Q: A glutamate on one of the target's helices meets both a lysine and a tyrosine of the starting nanobody. The target is PTS sugar transporter subunit IIA from Oscillospiraceae.

Target sequence: MNEKVNELPGILILSHGPLCTAMIESAKMIVGETPNVTALPFRAEDDLEQYGLRANAIYSAMPEGSIVLYDLFSGTPFNQMMARCGGRPIDGLCGASLPVLLDALSMRECMSGDALVRALEESAHAGIVNVRTFMQDTLQV

Starting nanobody: EVQLVESGGGLVQAGESLRLSCAASGSIFNIYTMGWYRQPPGKQREGVAAINIYGFTYYAESVKGRFAISKANAKNTVYLQMNSLRPEDTAVYYCKVILFDGSYWGQGTQVTVSS

Computed backbone of the complex, before any changes:
């Protein structure tokens, strides 16, 4: 009776300009294929309402437990996604980075939705490393 | 060239434990993630547990609290301690590592849990 219930959660990446597209290309250099990952860059010429409607349409078509990564909290991509969601809950994380995306690509194989975002929120801070402090701790003998 | 050597599989009774290990060798500079996946009979491969370069561990809900992943960085080795095993844990278990130039898979080790 169990059907295929573990469809791979999607990742939608929203950003000012091509940052989201570039982030996916960088991730591919490290992990290879990135199935079910979609970038939607916000461009200066874009209509705000249509951008938000398109972002929501893409997210709604993704598997259950899919998430959104945003470049900047309270930036235009985030604001338009939220303005057009119709009150639907959206699992997402602001402050996307290559480490966050790499972790999402791996973690989505074991978890989805809110659990995935909570795990990413926790792990994201570990990917922010002060290089001077790291060198001092590693090289102190 | 990266080589992964898995070990520790076998036949056990429900409720017992097994420890899998996976040693990565070859031209290895940095490993972003080491993890375990499994393919139950007649089903698709699914993620079980992983540990990232920063030491953060994560687990599939079905194994959380029973399985523990750890690594020995000096040996480029990842371990999966599997406690309180159940018949539904029966699967081929695969090691996976993610490096700068892609991901690599082990050949798999069979774990069979009988009632």
């Amino acid at each position: 009776m169990n059907e295929k219930v573990n469809e791979l959660p999607g990742i939608l990446i929203l950003s000012h300009g091509p940052l989201c597209t570039a982030m996916i290309e960088s991730a591919k250099m490290i992990v290879g294929e990135t199935p079910n990952v979609t970038a939607l860059p916000f461009r200066a010429e874009d209509d705000l309402e249509q951008y938000g409607l398109r972002a929501n349409a893409i997210y709604s078509a993704m598997p259950e437990g899919s998430i959104v990564l945003y470049d900047l909290f309270s930036g235009t991509p985030f604001n338009q996604m939220m303005a057009r969601c119709g009150g639907r809950p959206i699992d997402g994380l602001c402050g996307a980075s290559l480490p966050v995306l790499l972790d999402a690509l791996s973690m989505r194989e074991c978890m989805s939705g809110d659990a995935l975002v909570r795990a990413l929120e926790e792990s994201a801070h570990a990917g922010i490393v002060n290089v001077r402090t790291f060198m001092q701790d590693t090289l102190q003998v | 060239e990266v080589q992964l050597v898995e070990s520790g599989g076998g036949l056990v009774q429900a409720g017992e434990s097994l420890r899998l290990s996976c040693a990565a060798s070859g031209s290895i500079f940095n490993i972003y993630t080491m993890g375990w996946y499994r393919q139950p009979p007649g089903k698709q491969r699914e993620g079980v547990a992983a540990i990232n370069i920063y030491g953060f561990t994560y687990y599939a809900e079905s194994v959380k609290g029973r399985f523990a992943i750890s690594k020995a960085n000096a040996k480029n080795t990842v371990y999966l301690q599997m406690n309180s095993l159940r018949p539904e844990d029966t699967a081929v278990y695969y090691c996976k590592v993610i490096l700068f130039d892609g991901s690599y898979w082990g050949q798999g080790t069979q774990v069979t849990v009988s009632s």

What surrounds that glutamate?

A: Every structure and binding effect here is computed, and none is measured. Numbering runs sequentially along each chain, with no antibody scheme. Target Glu109 forms a salt bridge with binder Lys96 and hydrogen bonds with framework Tyr37 and the Gly47 backbone. The binder's CDR2 loop lies across the helices bearing target Asp103, Met107 and Ser123, while CDR1 and CDR3 reach the patch formed by target Ile30 and Val31. Each design is compared with its parent, the best so far.

Q: What does Y32H do in CDR1?

A: Predicted binding is reduced. Binder Tyr32 rests against target Ile30, and the histidine design has no reliable pose, so its contacts cannot explain the loss.

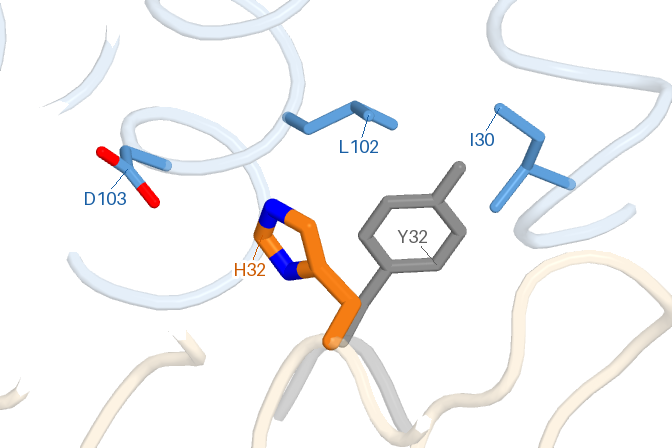
Y32H beside target Ile30, Leu102 and Asp103, with the old side chain gray, the new one orange and target residues blue. These views use one predicted model apiece and draw its polar contacts as dashes; the discussion ignores those that don't recur across predictions.

Q: And N30G, in the same loop?

A: It leaves predicted binding essentially unchanged. Neither residue holds a steady target contact. Elsewhere, binder Phe56 loses touch with target Ala119 at no apparent cost. The parent stays.

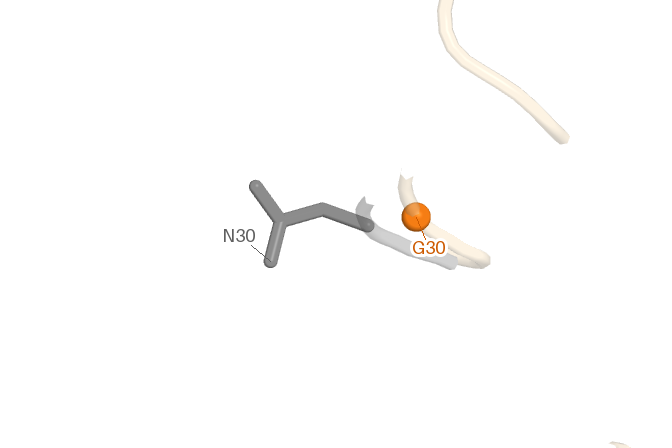
N30G, with no target residue near enough to draw.

Q: What about T33P in CDR1 with Y54W and F56W in CDR2?

A: Predicted binding is greatly reduced. In the parent, Thr33 grazes target Ser106, Tyr54 lies on target Ala126 and Gly127, and Phe56 covers target Met107, Ala119, Glu122 and Ser123. The new design cannot be placed confidently. The tryptophans may crowd the helix, or proline may distort the backbone, but the effects are inseparable.

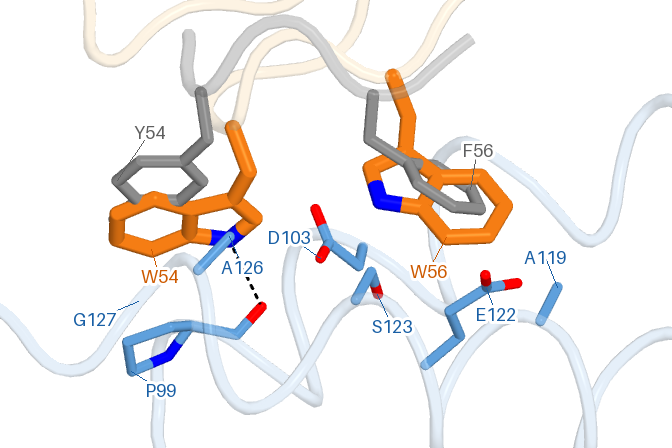
Y54W and F56W near target Asp103, Glu122, Ser123, Ala126 and Gly127.

Q: How does I98W fare in CDR3?

A: The swap reduces predicted binding. Binder Ile98 makes a hydrophobic contact with target Val31, and no dependable pose emerges with tryptophan. The double ring may be too bulky for that space.

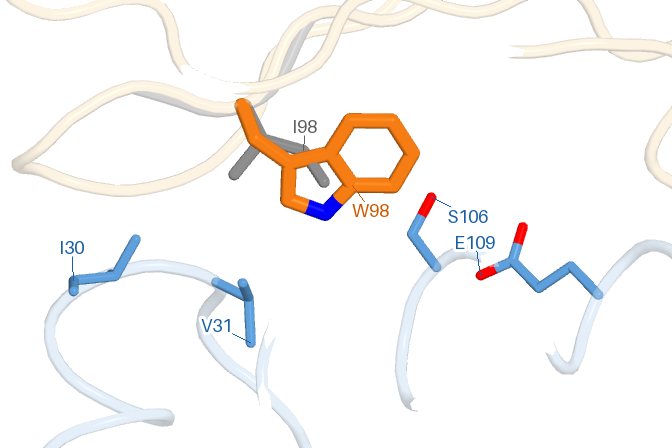
I98W laid onto the parent's pose, with target Ile30, Val31, Ser106 and Glu109.

Q: What happens with Y58Q in CDR2?

A: Predicted binding is sharply reduced. Binder Tyr58 hydrogen-bonds to target Ser106 and sits against it, Met107, Cys110 and Met111. With glutamine, the pose is uncertain. Glutamine can still form hydrogen bonds, so the likelier loss is the ring covering this sulfur-rich, largely nonpolar patch.

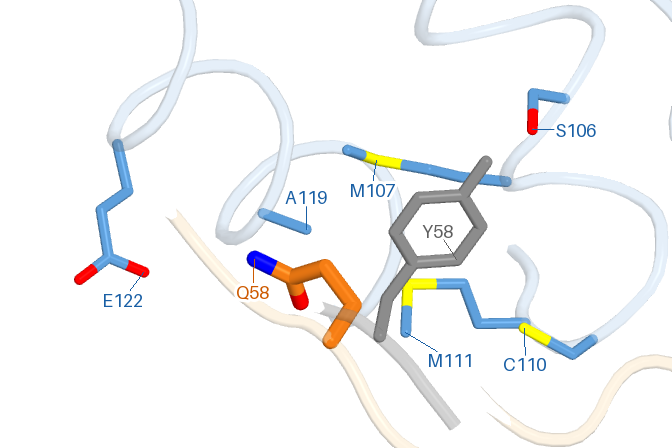
Y58Q with target Ser106, Met107, Cys110 and Met111.

Q: And G102Y in CDR3?

A: This design has reduced predicted binding. Binder Gly102 hydrogen-bonds to target Ile30, backbone to backbone, and the tyrosine design lacks a trustworthy pose. Such a close approach may leave little room for a side chain.

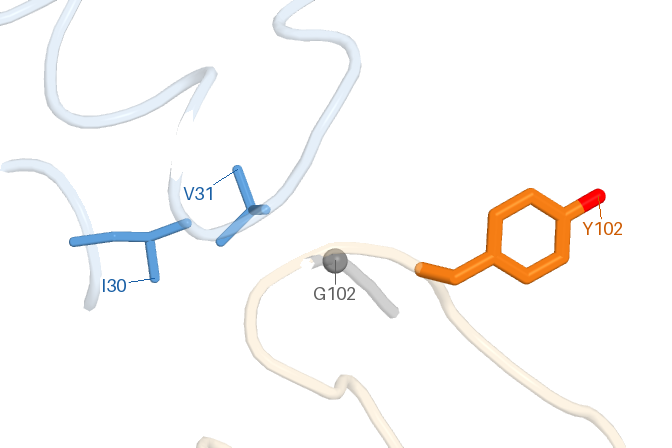
G102Y beside target Ile30 and Val31.

Q: What comes of combining N30G, Y32W and S103L?

A: Predicted binding is about unchanged. Where binder Tyr32 touches target Ile30, tryptophan lies against target Pro99 and Leu102 and hydrogen-bonds to Asp103. Binder position 30 still has no steady contact, and position 103 in CDR3 only brushes target Val31 with either residue. New contacts need not mean a gain, and the parent is retained.

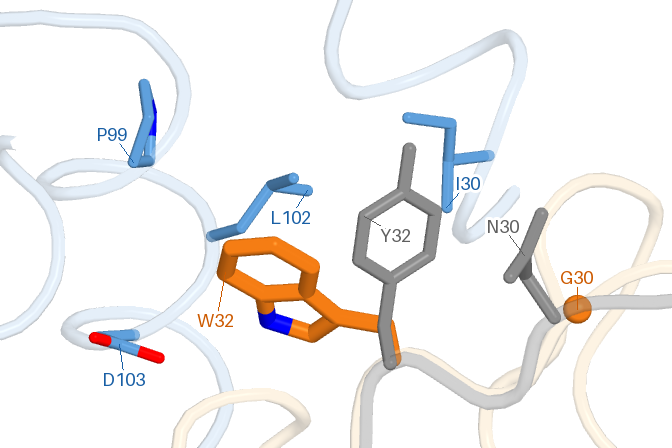
Y32W and N30G with target Ile30, Pro99, Leu102 and Asp103.

Q: What does G102T do?

A: Predicted binding is reduced. No convincing pose shows whether binder Gly102's backbone bond to target Ile30 survives. Threonine is much smaller than tyrosine, which suggests that even modest bulk interferes, or that the loop needs glycine's backbone freedom.

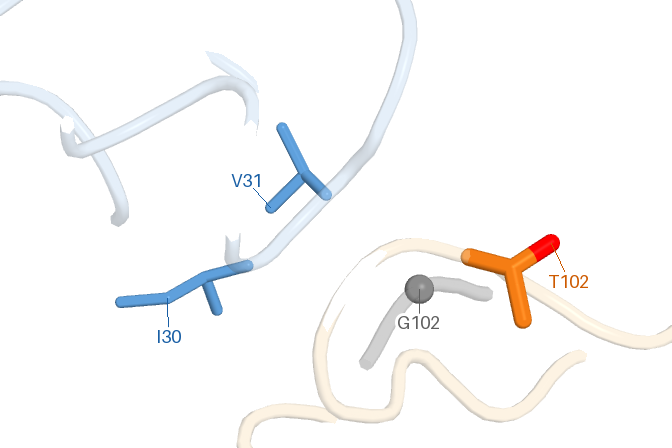
G102T beside target Ile30 and Val31.

Q: How about I28V, Y58W and S103L together?

A: Predicted binding is greatly improved, and this design becomes the parent. Binder Trp58 gives up tyrosine's hydrogen bond but lies against target Ser106, Met107 and Met111. Binder Leu103 skims target Ile30 as well as Val31, and position 28 in CDR1 has no steady contact before or after. Binder Tyr54 also reaches target Val129. A broader ring on the methionines is a plausible cause, though no design isolates it.

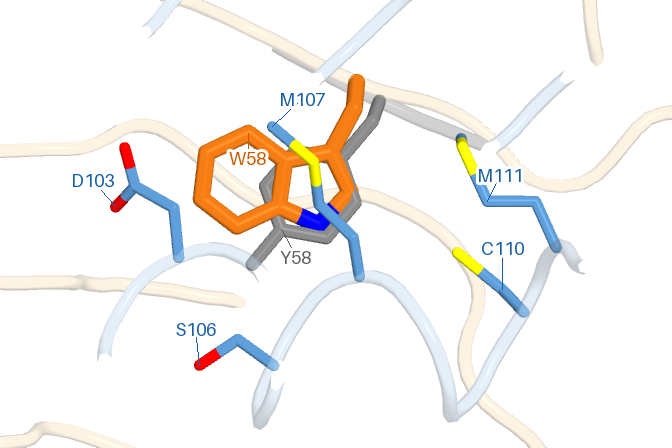
Y58W with target Asp103, Ser106, Met107, Cys110 and Met111.

Q: What does F56V do on that parent?

A: It improves predicted binding and is carried forward. Valine keeps phenylalanine's contacts with target Glu122 and Ser123 but loses Met107 and Ala119. Binder Asn52 gains a hydrogen bond to target Ser123, while binder Tyr54 leaves target Val129. The smaller side chain may let CDR2 settle better against the helix.

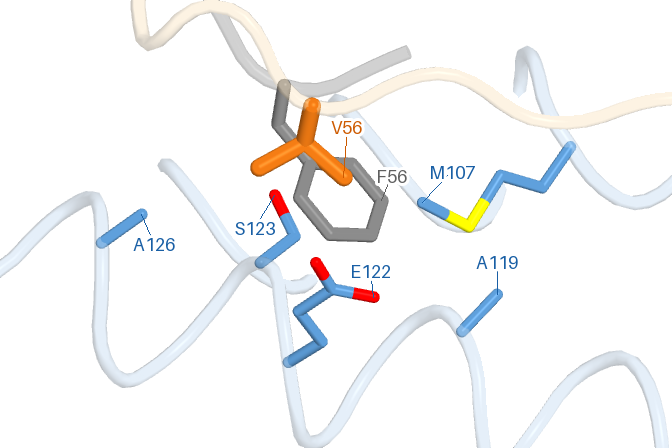
F56V with target Met107, Ala119, Glu122, Ser123 and Ala126.

Q: And N52Y with G102M?

A: The pair leaves predicted binding greatly reduced. The parent's Asn52 hydrogen-bonds to target Asp103 and Ser123, and its Gly102 to the backbone of target Ile30. The new design has no reliable placement. Both swaps add bulk at close polar contacts, so either or both could be responsible.

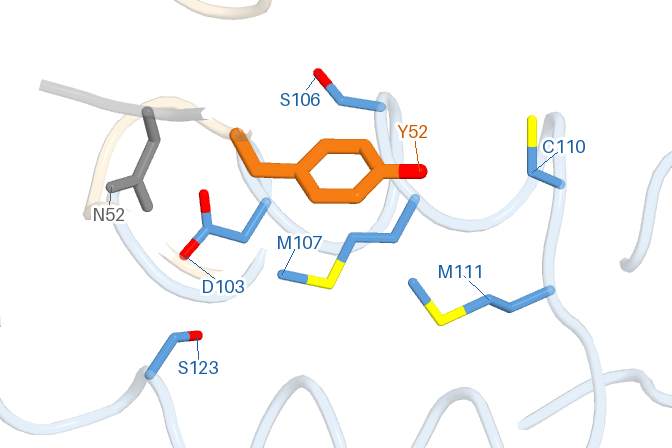
N52Y near target Asp103, Ser106, Met107 and Ser123.

Q: What about Y32F with D101E in CDR3?

A: Predicted binding is effectively unchanged, so neither is kept. In this parent, Tyr32 rests on target Leu102 and Asp103 and hydrogen-bonds to Asp103 and the Pro99 backbone. Phenylalanine keeps the packing without those bonds. Binder Asp101's faint contact with target Ile30 disappears with glutamate, and binder Gly102's backbone bond goes too. Glycine's value may therefore lie more in its size or flexibility than in that bond.

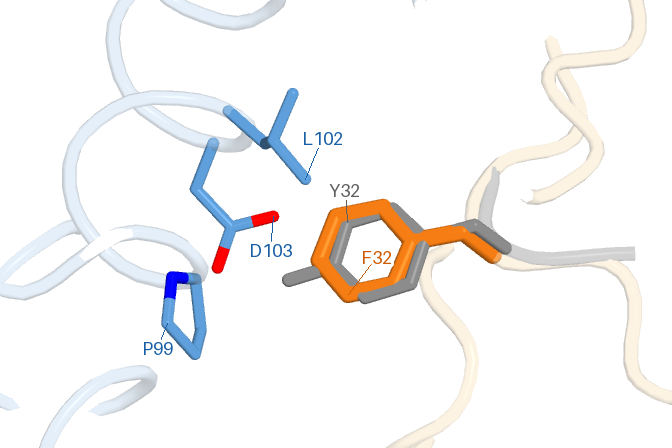
Y32F with target Pro99, Leu102 and Asp103.

Q: How do F29S and N30G fare in CDR1?

A: Predicted binding is improved, and both swaps join the parent. Neither position steadily touches the target before or after, so contacts do not explain the gain. N30G alone is neutral on the starting design, which hints at F29S or the combination, but F29S never appears alone.

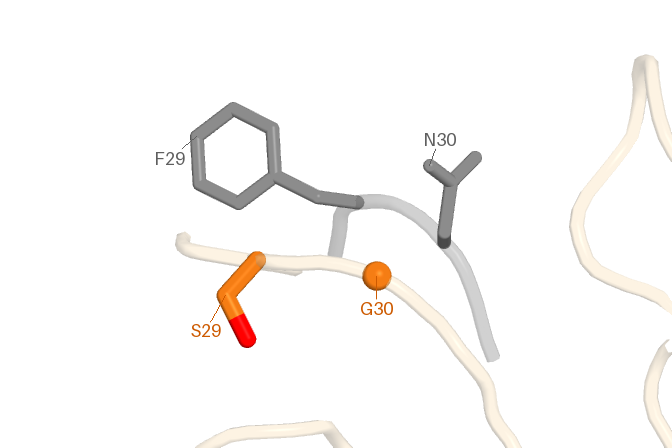
F29S and N30G, with no target residue near enough to draw.

Q: What follows from Y32H with F100Y and D101T in CDR3?

A: Predicted binding remains roughly unchanged, and the parent stands. Of binder Tyr32's contacts, histidine keeps only a hydrogen bond to target Asp103. Binder Phe100 grazes target Ile30, and tyrosine adds a light touch on target Leu102. Binder Thr101 lacks aspartate's slight contact with target Ile30. Y32H alone reduces predicted binding on the starting design, so its effect seems to depend on the surrounding sequence.

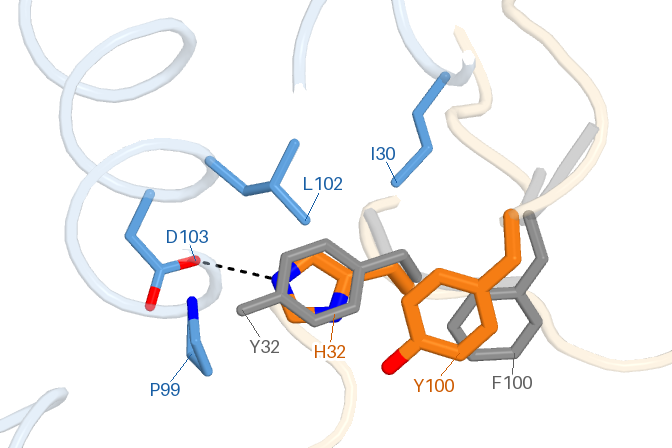
Y32H and F100Y with target Ile30, Pro99, Leu102 and Asp103.

Q: And Y59L in CDR2?

A: With leucine, predicted binding is practically unchanged, and the swap is not kept. Both residues only skim target Cys110 and Met111, consistent with a peripheral position.

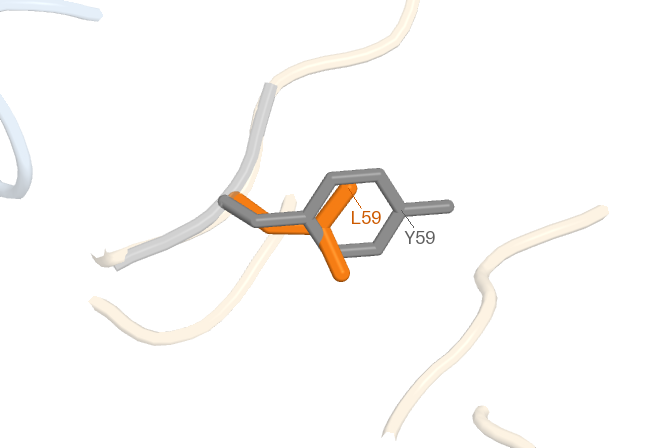
Y59L, with no target residue near enough to draw.

Q: Which design is best overall?

A: The one carrying I28V, F29S, N30G, F56V, Y58W and S103L. Its predicted binding is greatly improved over the start, and its interface is modelled with confidence.

Its sequence: EVQLVESGGGLVQAGESLRLSCAASGSVSGIYTMGWYRQPPGKQREGVAAINIYGVTWYAESVKGRFAISKANAKNTVYLQMNSLRPEDTAVYYCKVILFDGLYWGQGTQVTVSS

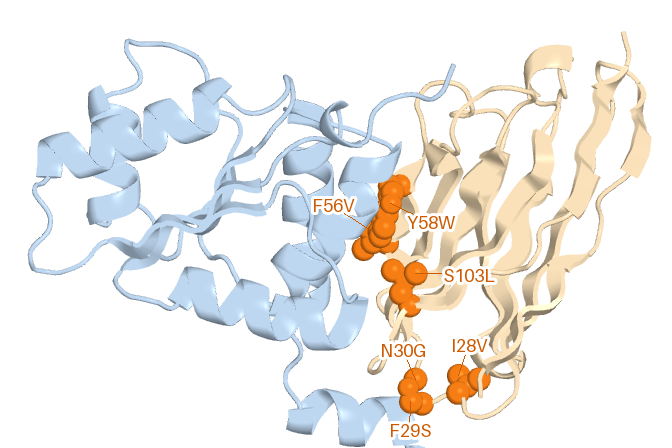
The final complex, with the target pale blue, the binder pale orange and side chains that differ from the start as orange spheres.

Q: What does this target want from a binder?

A: In CDR2, the predictions favor a large aromatic at 58 over target Met107, Cys110 and Met111, a compact valine at 56 against target Ser123, and Asn52 bridging target Asp103 and Ser123. Binder Tyr54 covers target Ala126 and Gly127. In CDR3, they favor isoleucine at 98 against target Val31 and glycine at 102 beside target Ile30. Binder Tyr37 and Lys96 hold target Glu109, though no swap tests them.

Binder position 32, by target Leu102 and Asp103, accepts several ring-shaped side chains in combination with other swaps, and the small pair Ser29 and Gly30 is favored without steady contact. The predictions argue against glutamine at binder 58, tryptophan at 98 and added bulk at 102. They also disfavor the combinations that enlarge 52, or 54 and 56.